Substitutions in a minibinder against an acetyltransferase

Target acetyltransferase sequence: MPELLTPRLRCSPLQLDDWSFFLALQRDPQVMLYIADSRPLAEIREAFDSRLSPWTPGARHWLCLIVRDRQTHEPLGMTGYRHHEDDCAEVGFLFTPQAQGKGYGYESLQALCDFAFSAGGVRRLTATVTAGNIASKSLLQKTGFLLEGELRECYWLNGRWHNDWLFGLLPRDYHRPAAAAG

Starting binder sequence: SLSPEELERIVATVRIMLREIAEDARRQGEEPEEYEGGIAAFARRTLGPILAHRFSADQRAQIYRALD

Predicted structure:
């Protein structure tokens, strides 16, 4: 089970006692604005159950890491990926409103991409973002993801059909501004 | 086996999850099964598979005993 360390963050595998934080993210309308309409408790438990399953590189269920401040241990969000055919994997991330706008998403996503392309055995990363989610689009592009397409009216959310932005990342597109970080 | 500190955190979480399951059932007009065989049996029926992902049989036995 991977643990990822960055200058400010510790990203550790989901544990049982992360349940209340996991549920709080899933039920926060600000967090979920571009993600999903509210879900029954049973579906949220199923998602949690799946992410607690033992994980090794190539697993078809989500790797789920809780993103914490290294000093205070405050949970800030979660990040991870799910492996698909041909060693492609889809990333996902959620952050509390209080943790947004502080570069935590970028810092954790960089660490996740580093792991995925190395020990994770991933050949290509993808992300799907509801059109209008400028923050996630900007975060992905800053990490080196390229916009590859837009699916029209493909996702029902908040009473209407939305487009999805499709992103891809190859190892040669990935970049790390390590000099700027320190 | 789980340390006392780990066990305390896990049991607290299990109690929260069980309360939520029972409350959700009541909201749907269902009778919660929480009284049949006690709280440890309720946990085994509803959360057993979830706990099995991260806890051995001995560790799960510790958890169930601590619930009683």
């Amino acid at each position: 089970m991977p643990e990822l360390l960055t200058p400010r963050l510790r990203c550790s595998p989901l544990q049982l006692d992360d349940w209340s934080f996991f549920l709080a993210l899933q039920r926060d309308p600000q967090v979920m604005l571009y993600i999903a309409d509210s879900r029954p408790l049973a579906e949220i438990r199923e998602a949690f159950d799946s992410r607690l399953s033992p994980w090794t590189p190539g697993a078809r269920h989500w790797l789920c890491l809780i993103v914490r401040d290294r000093q205070t241990h405050e949970p800030l969000g979660m990040t991870g990926y799910r492996h698909h055919e041909d060693d492609c994997a889809e990333v996902g991330f959620l952050f509390t409103p209080q943790a947004q706008g502080k570069g935590y998403g970028y810092e954790s996503l960089q660490a996740l991409c580093d792991f995925a392309f190395s020990a994770g055995g991933v050949r290509r990363l993808t992300a799907t973002v509801t059109a209008g989610n400028i923050a996630s689009k900007s975060l992905l592009q800053k990490t080196g993801f390229l916009l590859e397409g837009e699916l029209r009216e493909c996702y029902w959310l908040n009473g209407r059909w939305h487009n999805d932005w499709l992103f891809g990342l190859l190892p040669r597109d990935y970049h790390r501004p390590a000099a700027a970080a320190g | 086996s789980l340390s006392p500190e780990e066990l305390e955190r896990i049991v607290a979480t299990v109690r929260i999850m069980l309360r939520e399951i029972a409350e959700d059932a009541r909201r749907q007009g269902e009778e919660p099964e929480e009284y049949e065989g006690g709280i440890a049996a309720f946990a085994r029926r509803t959360l057993g598979p979830i706990l099995a992902h991260r806890f051995s049989a001995d560790q799960r036995a510790q958890i169930y005993r601590a619930l009683d």

All structures here, and every gain, loss or tie in binding, are computed rather than measured.

Against the starting design, glutamine in place of binder His53 likely loses on binding. From the binder's second helix, histidine hydrogen-bonds to target Asp49 and Ser53 and packs against both, along with Leu52 and Pro54. Glutamine keeps only Ser53, suggesting that the ring spans this patch better than a flexible amide. The starting sequence remains the working design.

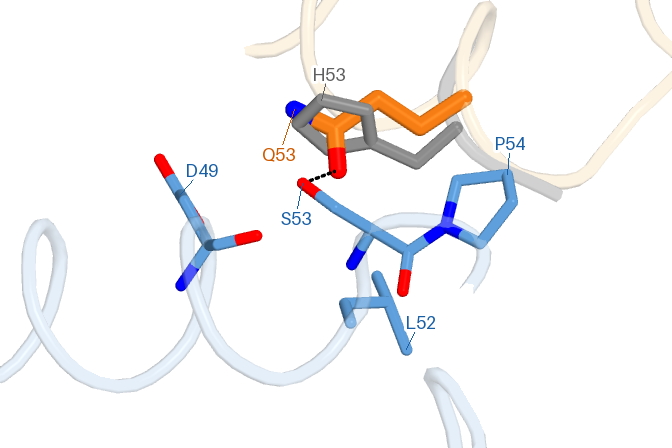
Glutamine (orange) in place of binder His53 (gray), with target Asp49, Leu52, Ser53 and Pro54 (blue). The close-ups each come from a single predicted structure, whose polar contacts are dashed; the description keeps to bonds found in a majority of the models.

Introduced together, arginine in place of binder Leu51 and methionine in place of Arg54 are a large predicted setback. Leu51 lies against target Leu16, whereas its replacement meets Leu52. Arg54 hydrogen-bonds to target Gln15 and the backbone of Leu14 and Leu52; methionine, with no side-chain donor, only packs against Leu52. Either loss could matter, and both substitutions are dropped.

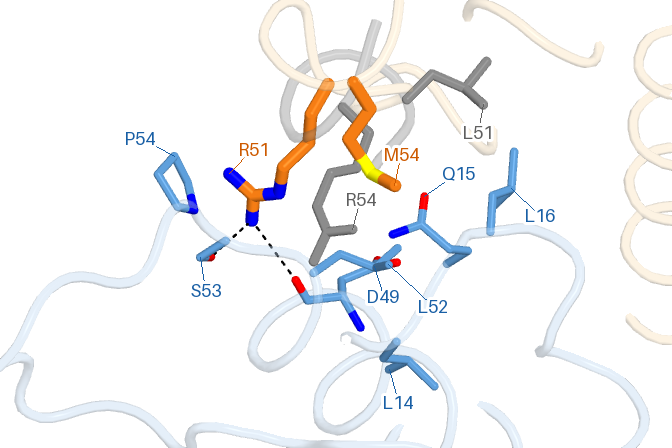
Arginine at binder position 51 and methionine at 54, near target Leu14, Gln15, Leu16 and Leu52.

If valine goes in place of binder Glu20 and tyrosine in place of His53, binding is expected to stay about the same. On the first helix, valine trades glutamate's hydrogen bond to target Trp19 for nonpolar contact with Leu23 and Leu41. Tyrosine covers target Leu52, Ser53 and Pro54 but lacks histidine's hydrogen bonds. New packing may offset lost polar contacts. The working design stands.

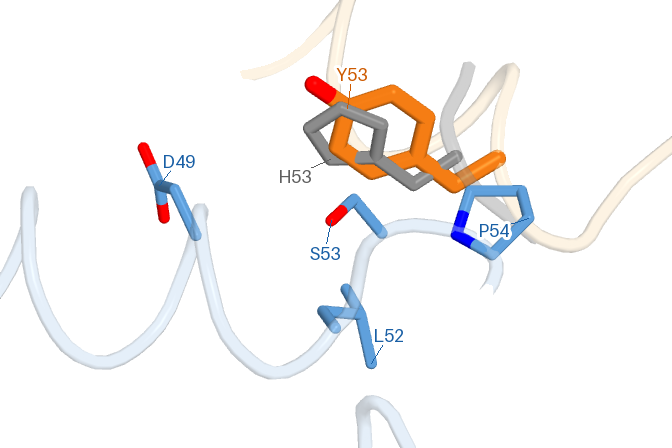
Tyrosine in place of binder His53, with target Asp49, Leu52, Ser53 and Pro54.

If you put glutamine in place of binder Arg9 and tyrosine in place of Asp24, predicted binding falls sharply. Both sit on the first helix, where Arg9 forms a salt bridge with target Asp17 and Asp24 touches Leu41. The variant cannot be placed reliably on the target, so lost charge pairing and added bulk are only possible causes. Neither substitution is kept.

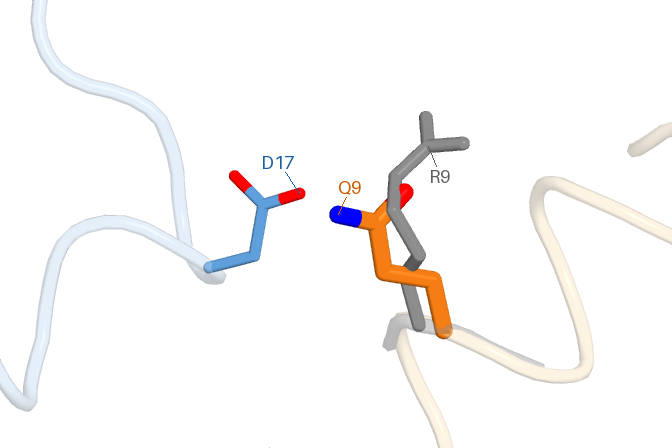
Glutamine in place of binder Arg9 near target Asp17, overlaid on the working design's pose.

For the variant with tyrosine in place of binder Met17, the modelled interface binds much worse. Methionine reaches from the first helix to target Trp19 and Phe48. The variant has no dependable pose, but a rigid ring plausibly fits poorly where a slender chain can bend between aromatic neighbors. Met17 stays.

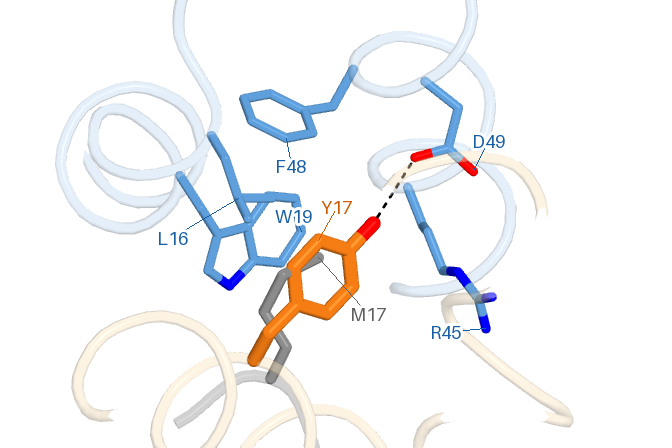
Tyrosine in place of binder Met17, with target Leu16, Trp19, Arg45 and Phe48.

Looking at asparagine in place of binder Ile10 with valine in place of Thr46, the computed verdict is favorable. Position 10, on the first helix, touches target Leu16 before and after, while position 46, on the second, has no lasting target contact in either form. Elsewhere, binder Met17 picks up target Arg45, and binder Arg54 loses its hydrogen bond to Gln15. These shifts do not clearly explain the gain, and neither substitution can claim it alone. Both enter the working design.

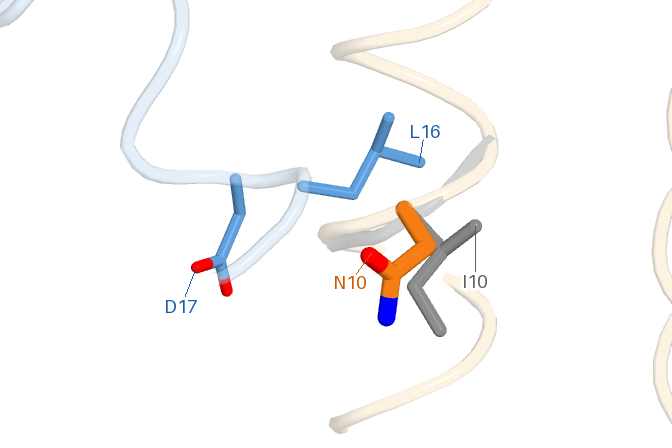
Asparagine in place of binder Ile10, with target Leu16 and Asp17.

Against the new working design, phenylalanine in place of binder Met17 with valine in place of Glu20 likely loses heavily. The original residues meet target Trp19, with Met17 also reaching Arg45 and Phe48; the variant's placement is uncertain. Valine was part of an earlier tie and tyrosine at 17 fared badly alone, so suspicion falls on the ring. The pair is discarded.

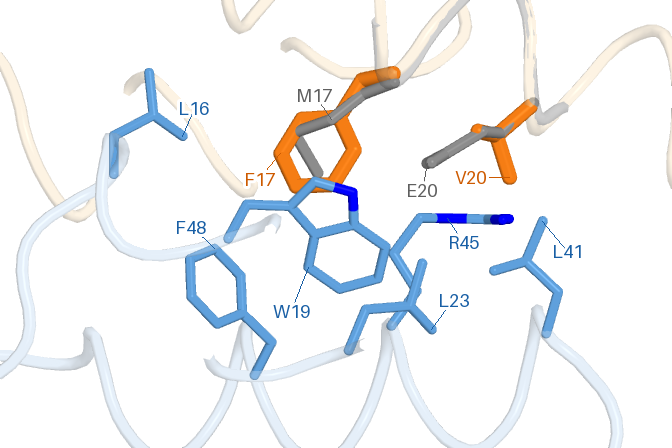
Phenylalanine at binder position 17 and valine at 20, overlaid on the working design's pose near target Trp19, Leu23, Leu41 and Phe48.

Introduced into this binder, glutamate in place of Ile21 and arginine in place of His53 are a major predicted setback. On the first helix, glutamate turns isoleucine's packing against target Arg45 into a salt bridge. Arginine at 53 retains target Asp49 and Leu52 but gives up Ser53 and Pro54. The new charge pair evidently does not cover the combined cost, perhaps because charged groups must shed water to meet. Neither is retained.

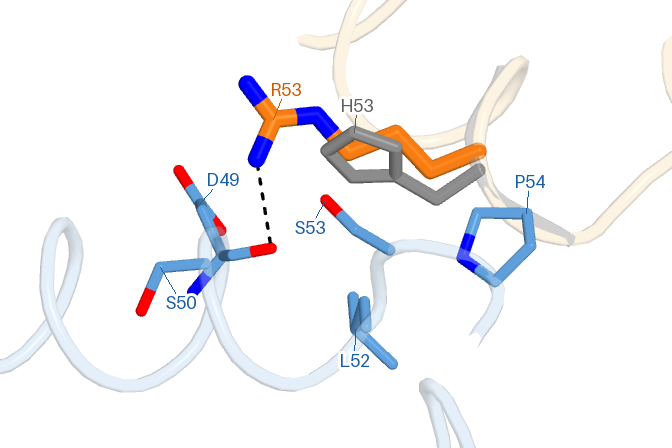
Arginine in place of binder His53, with target Asp49, Leu52, Ser53 and Pro54.

If alanine is introduced in place of binder Ile21 and proline in place of Arg54, binding is predicted to weaken greatly. Alanine only grazes target Leu41 and Arg45. Proline holds no stable contact, forfeiting arginine's hydrogen bonds to the backbone of target Leu14 and Leu52, and it may distort the end of the second helix. Neighboring binder Leu51 also leaves target Leu16. The working design is unchanged.

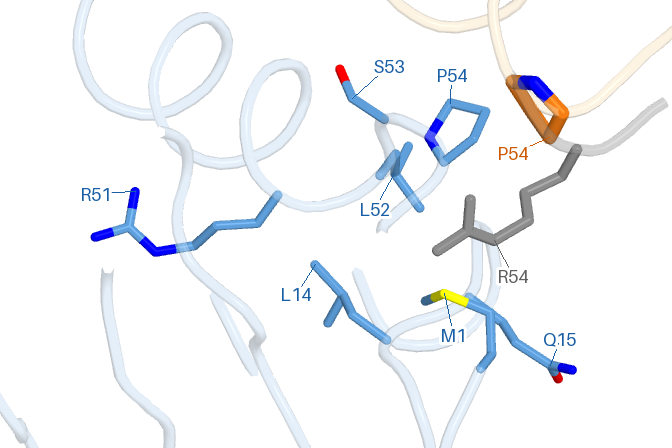
Proline in place of binder Arg54, with target Leu14, Gln15 and Leu52.

If you place aspartate in the binder in place of Asn10, computed binding goes down. Contact with target Leu16 persists, but a negative charge now sits close to target Asp17. Since the two side chains are nearly the same shape, repulsion is the likely cause. Asn10 stays.

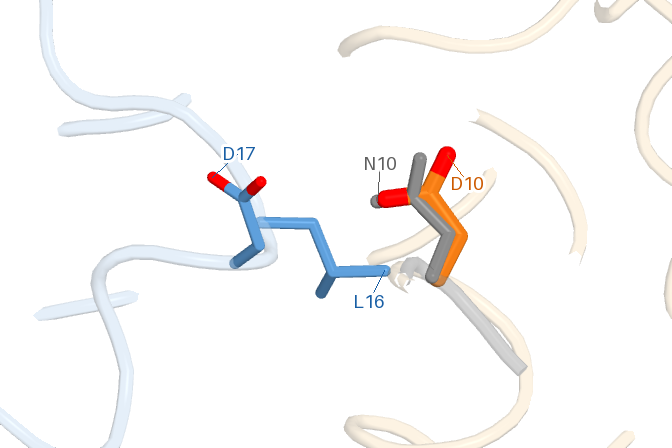
Aspartate in place of binder Asn10, with target Leu16 and Asp17.

For the variant with valine in place of binder Asn10 and histidine in place of Arg54, predicted binding is far worse. Valine still touches target Leu16. Histidine hydrogen-bonds to target Asp49 and packs against Leu52 and Ser53, but misses the backbone of Leu14 and Leu52, perhaps for lack of reach. That is the more visible loss, though the two effects cannot be separated. Both substitutions are set aside.

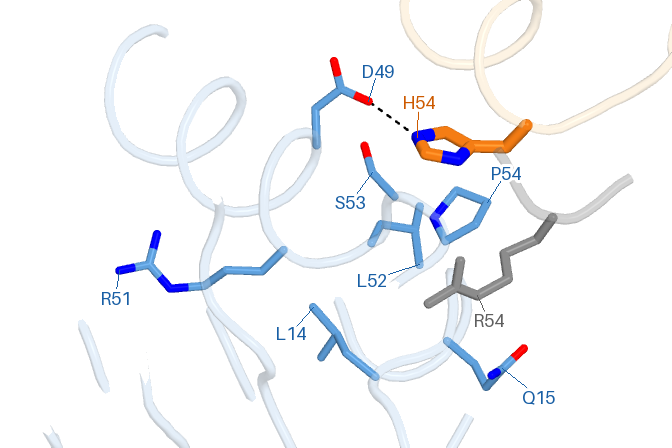
Histidine in place of binder Arg54, with target Leu14, Asp49, Leu52 and Ser53.

Looking at aspartate in place of binder Ile50 with lysine in place of Arg54, the predicted verdict is unfavorable. On the second helix, aspartate keeps isoleucine's contact with target Asp49 and adds a backbone hydrogen bond, but brings like charges together. Lysine preserves the hydrogen bond to the backbone of target Leu14 and loses the one to Leu52. This partial mimicry may be why the drop is milder than in other rounds replacing Arg54. Neither is carried forward.

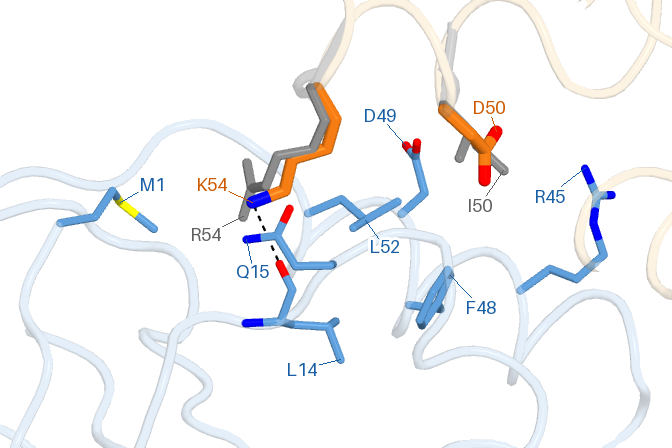
Aspartate at binder position 50 and lysine at 54, with target Leu14, Gln15, Asp49 and Leu52.

Against the working design, leucine in place of binder Asn10 with tryptophan in place of His53 likely loses by a wide margin. Leucine maintains contact with target Leu16. Tryptophan still hydrogen-bonds to target Asp49 and covers Leu52, Ser53 and Pro54, but lacks histidine's bonds to Ser53 and the Asp49 backbone. These modest changes do not fully explain so large a drop. The pair is left out.

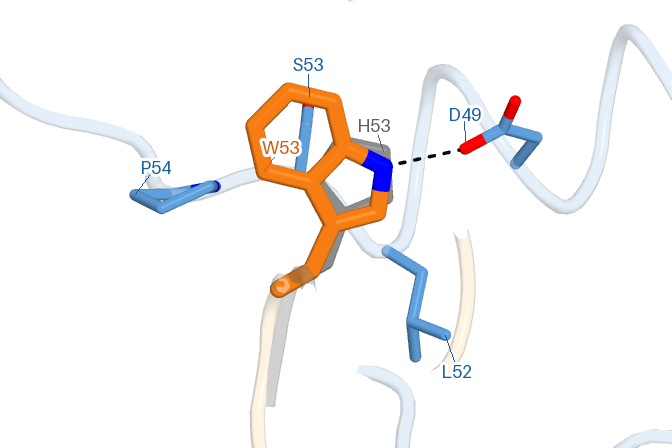
Tryptophan in place of binder His53, with target Asp49, Leu52, Ser53 and Pro54.

Introduced alone, methionine in place of binder Ile50 is a predicted improvement. Isoleucine touches only target Asp49, while methionine also reaches Phe48 and Leu52. Binder Met17 gives up Phe48, but the longer, unbranched chain at 50 appears to cover this nonpolar patch well enough to come out ahead. Met50 joins the working design.

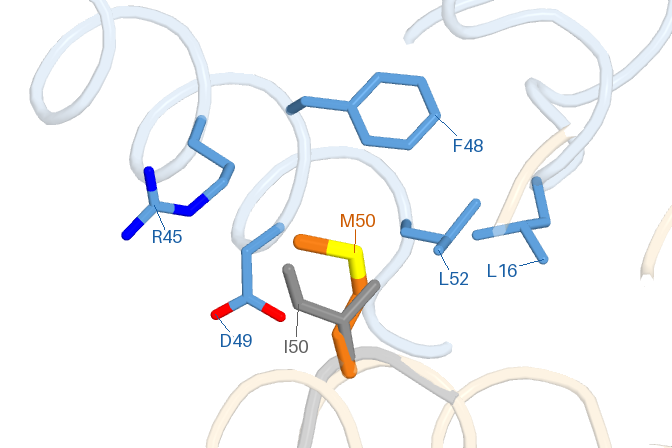
Methionine in place of binder Ile50, with target Phe48, Asp49 and Leu52.

If arginine is introduced in place of binder Glu20, binding is expected to weaken severely. Glutamate hydrogen-bonds to target Trp19 and packs against it, while the variant has no trustworthy pose. Arginine cannot accept a hydrogen bond from the indole, but valine cannot either and was tolerated alongside tyrosine at 53. Length or positive charge therefore seems the likelier problem. Glu20 stays.

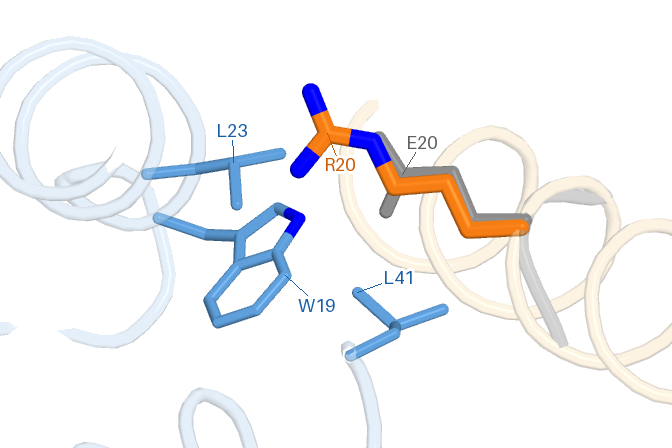
Arginine in place of binder Glu20, overlaid on the working design's pose with target Trp19, Leu23 and Leu41.

The best design overall carries asparagine in place of Ile10, valine in place of Thr46 and methionine in place of Ile50. It is predicted to bind far better than the start, with a confidently modelled interface.

Final binder sequence: SLSPEELERNVATVRIMLREIAEDARRQGEEPEEYEGGIAAFARRVLGPMLAHRFSADQRAQIYRALD

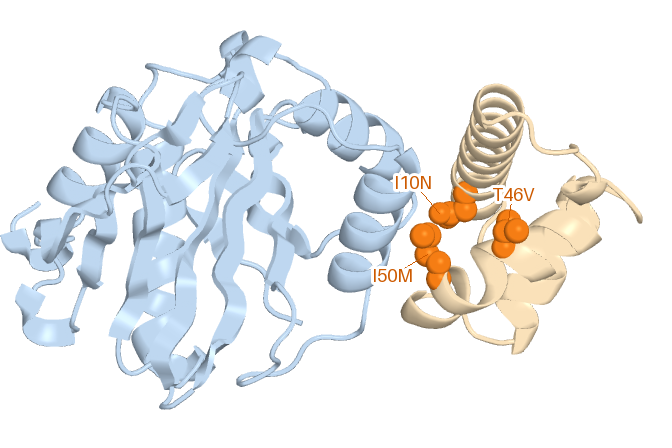
The final complex, with the target pale blue, the binder pale orange and side chains that differ from the start as orange spheres.

On the binder's first helix, the predictions favor flexible methionine at 17 against target Trp19 and Arg45, and glutamate at 20 to hydrogen-bond with Trp19, though valine may serve there. Binder Arg9 pairs with target Asp17, Ile21 meets Arg45 and Asp24 meets Leu41, but these were changed only in pairs, so their individual worth is uncertain. Target Leu16 is surrounded by binder Asn10, Thr13, Leu51 and Phe55. Neutral asparagine at 10 is favored in company with valine at 46.

On the second helix, the predictions favor a long nonpolar chain at 50 reaching target Phe48 and Leu52, histidine at 53 combining packing with hydrogen bonds to target Asp49 and Ser53, and arginine at 54 engaging the backbone of target Leu14 and Leu52. They argue against aromatic rings at binder position 17, arginine at 20, and negative charge beside target Asp17 or, less certainly, Asp49. Every variant that replaces binder Arg54 is predicted to bind worse, although each also carries another substitution.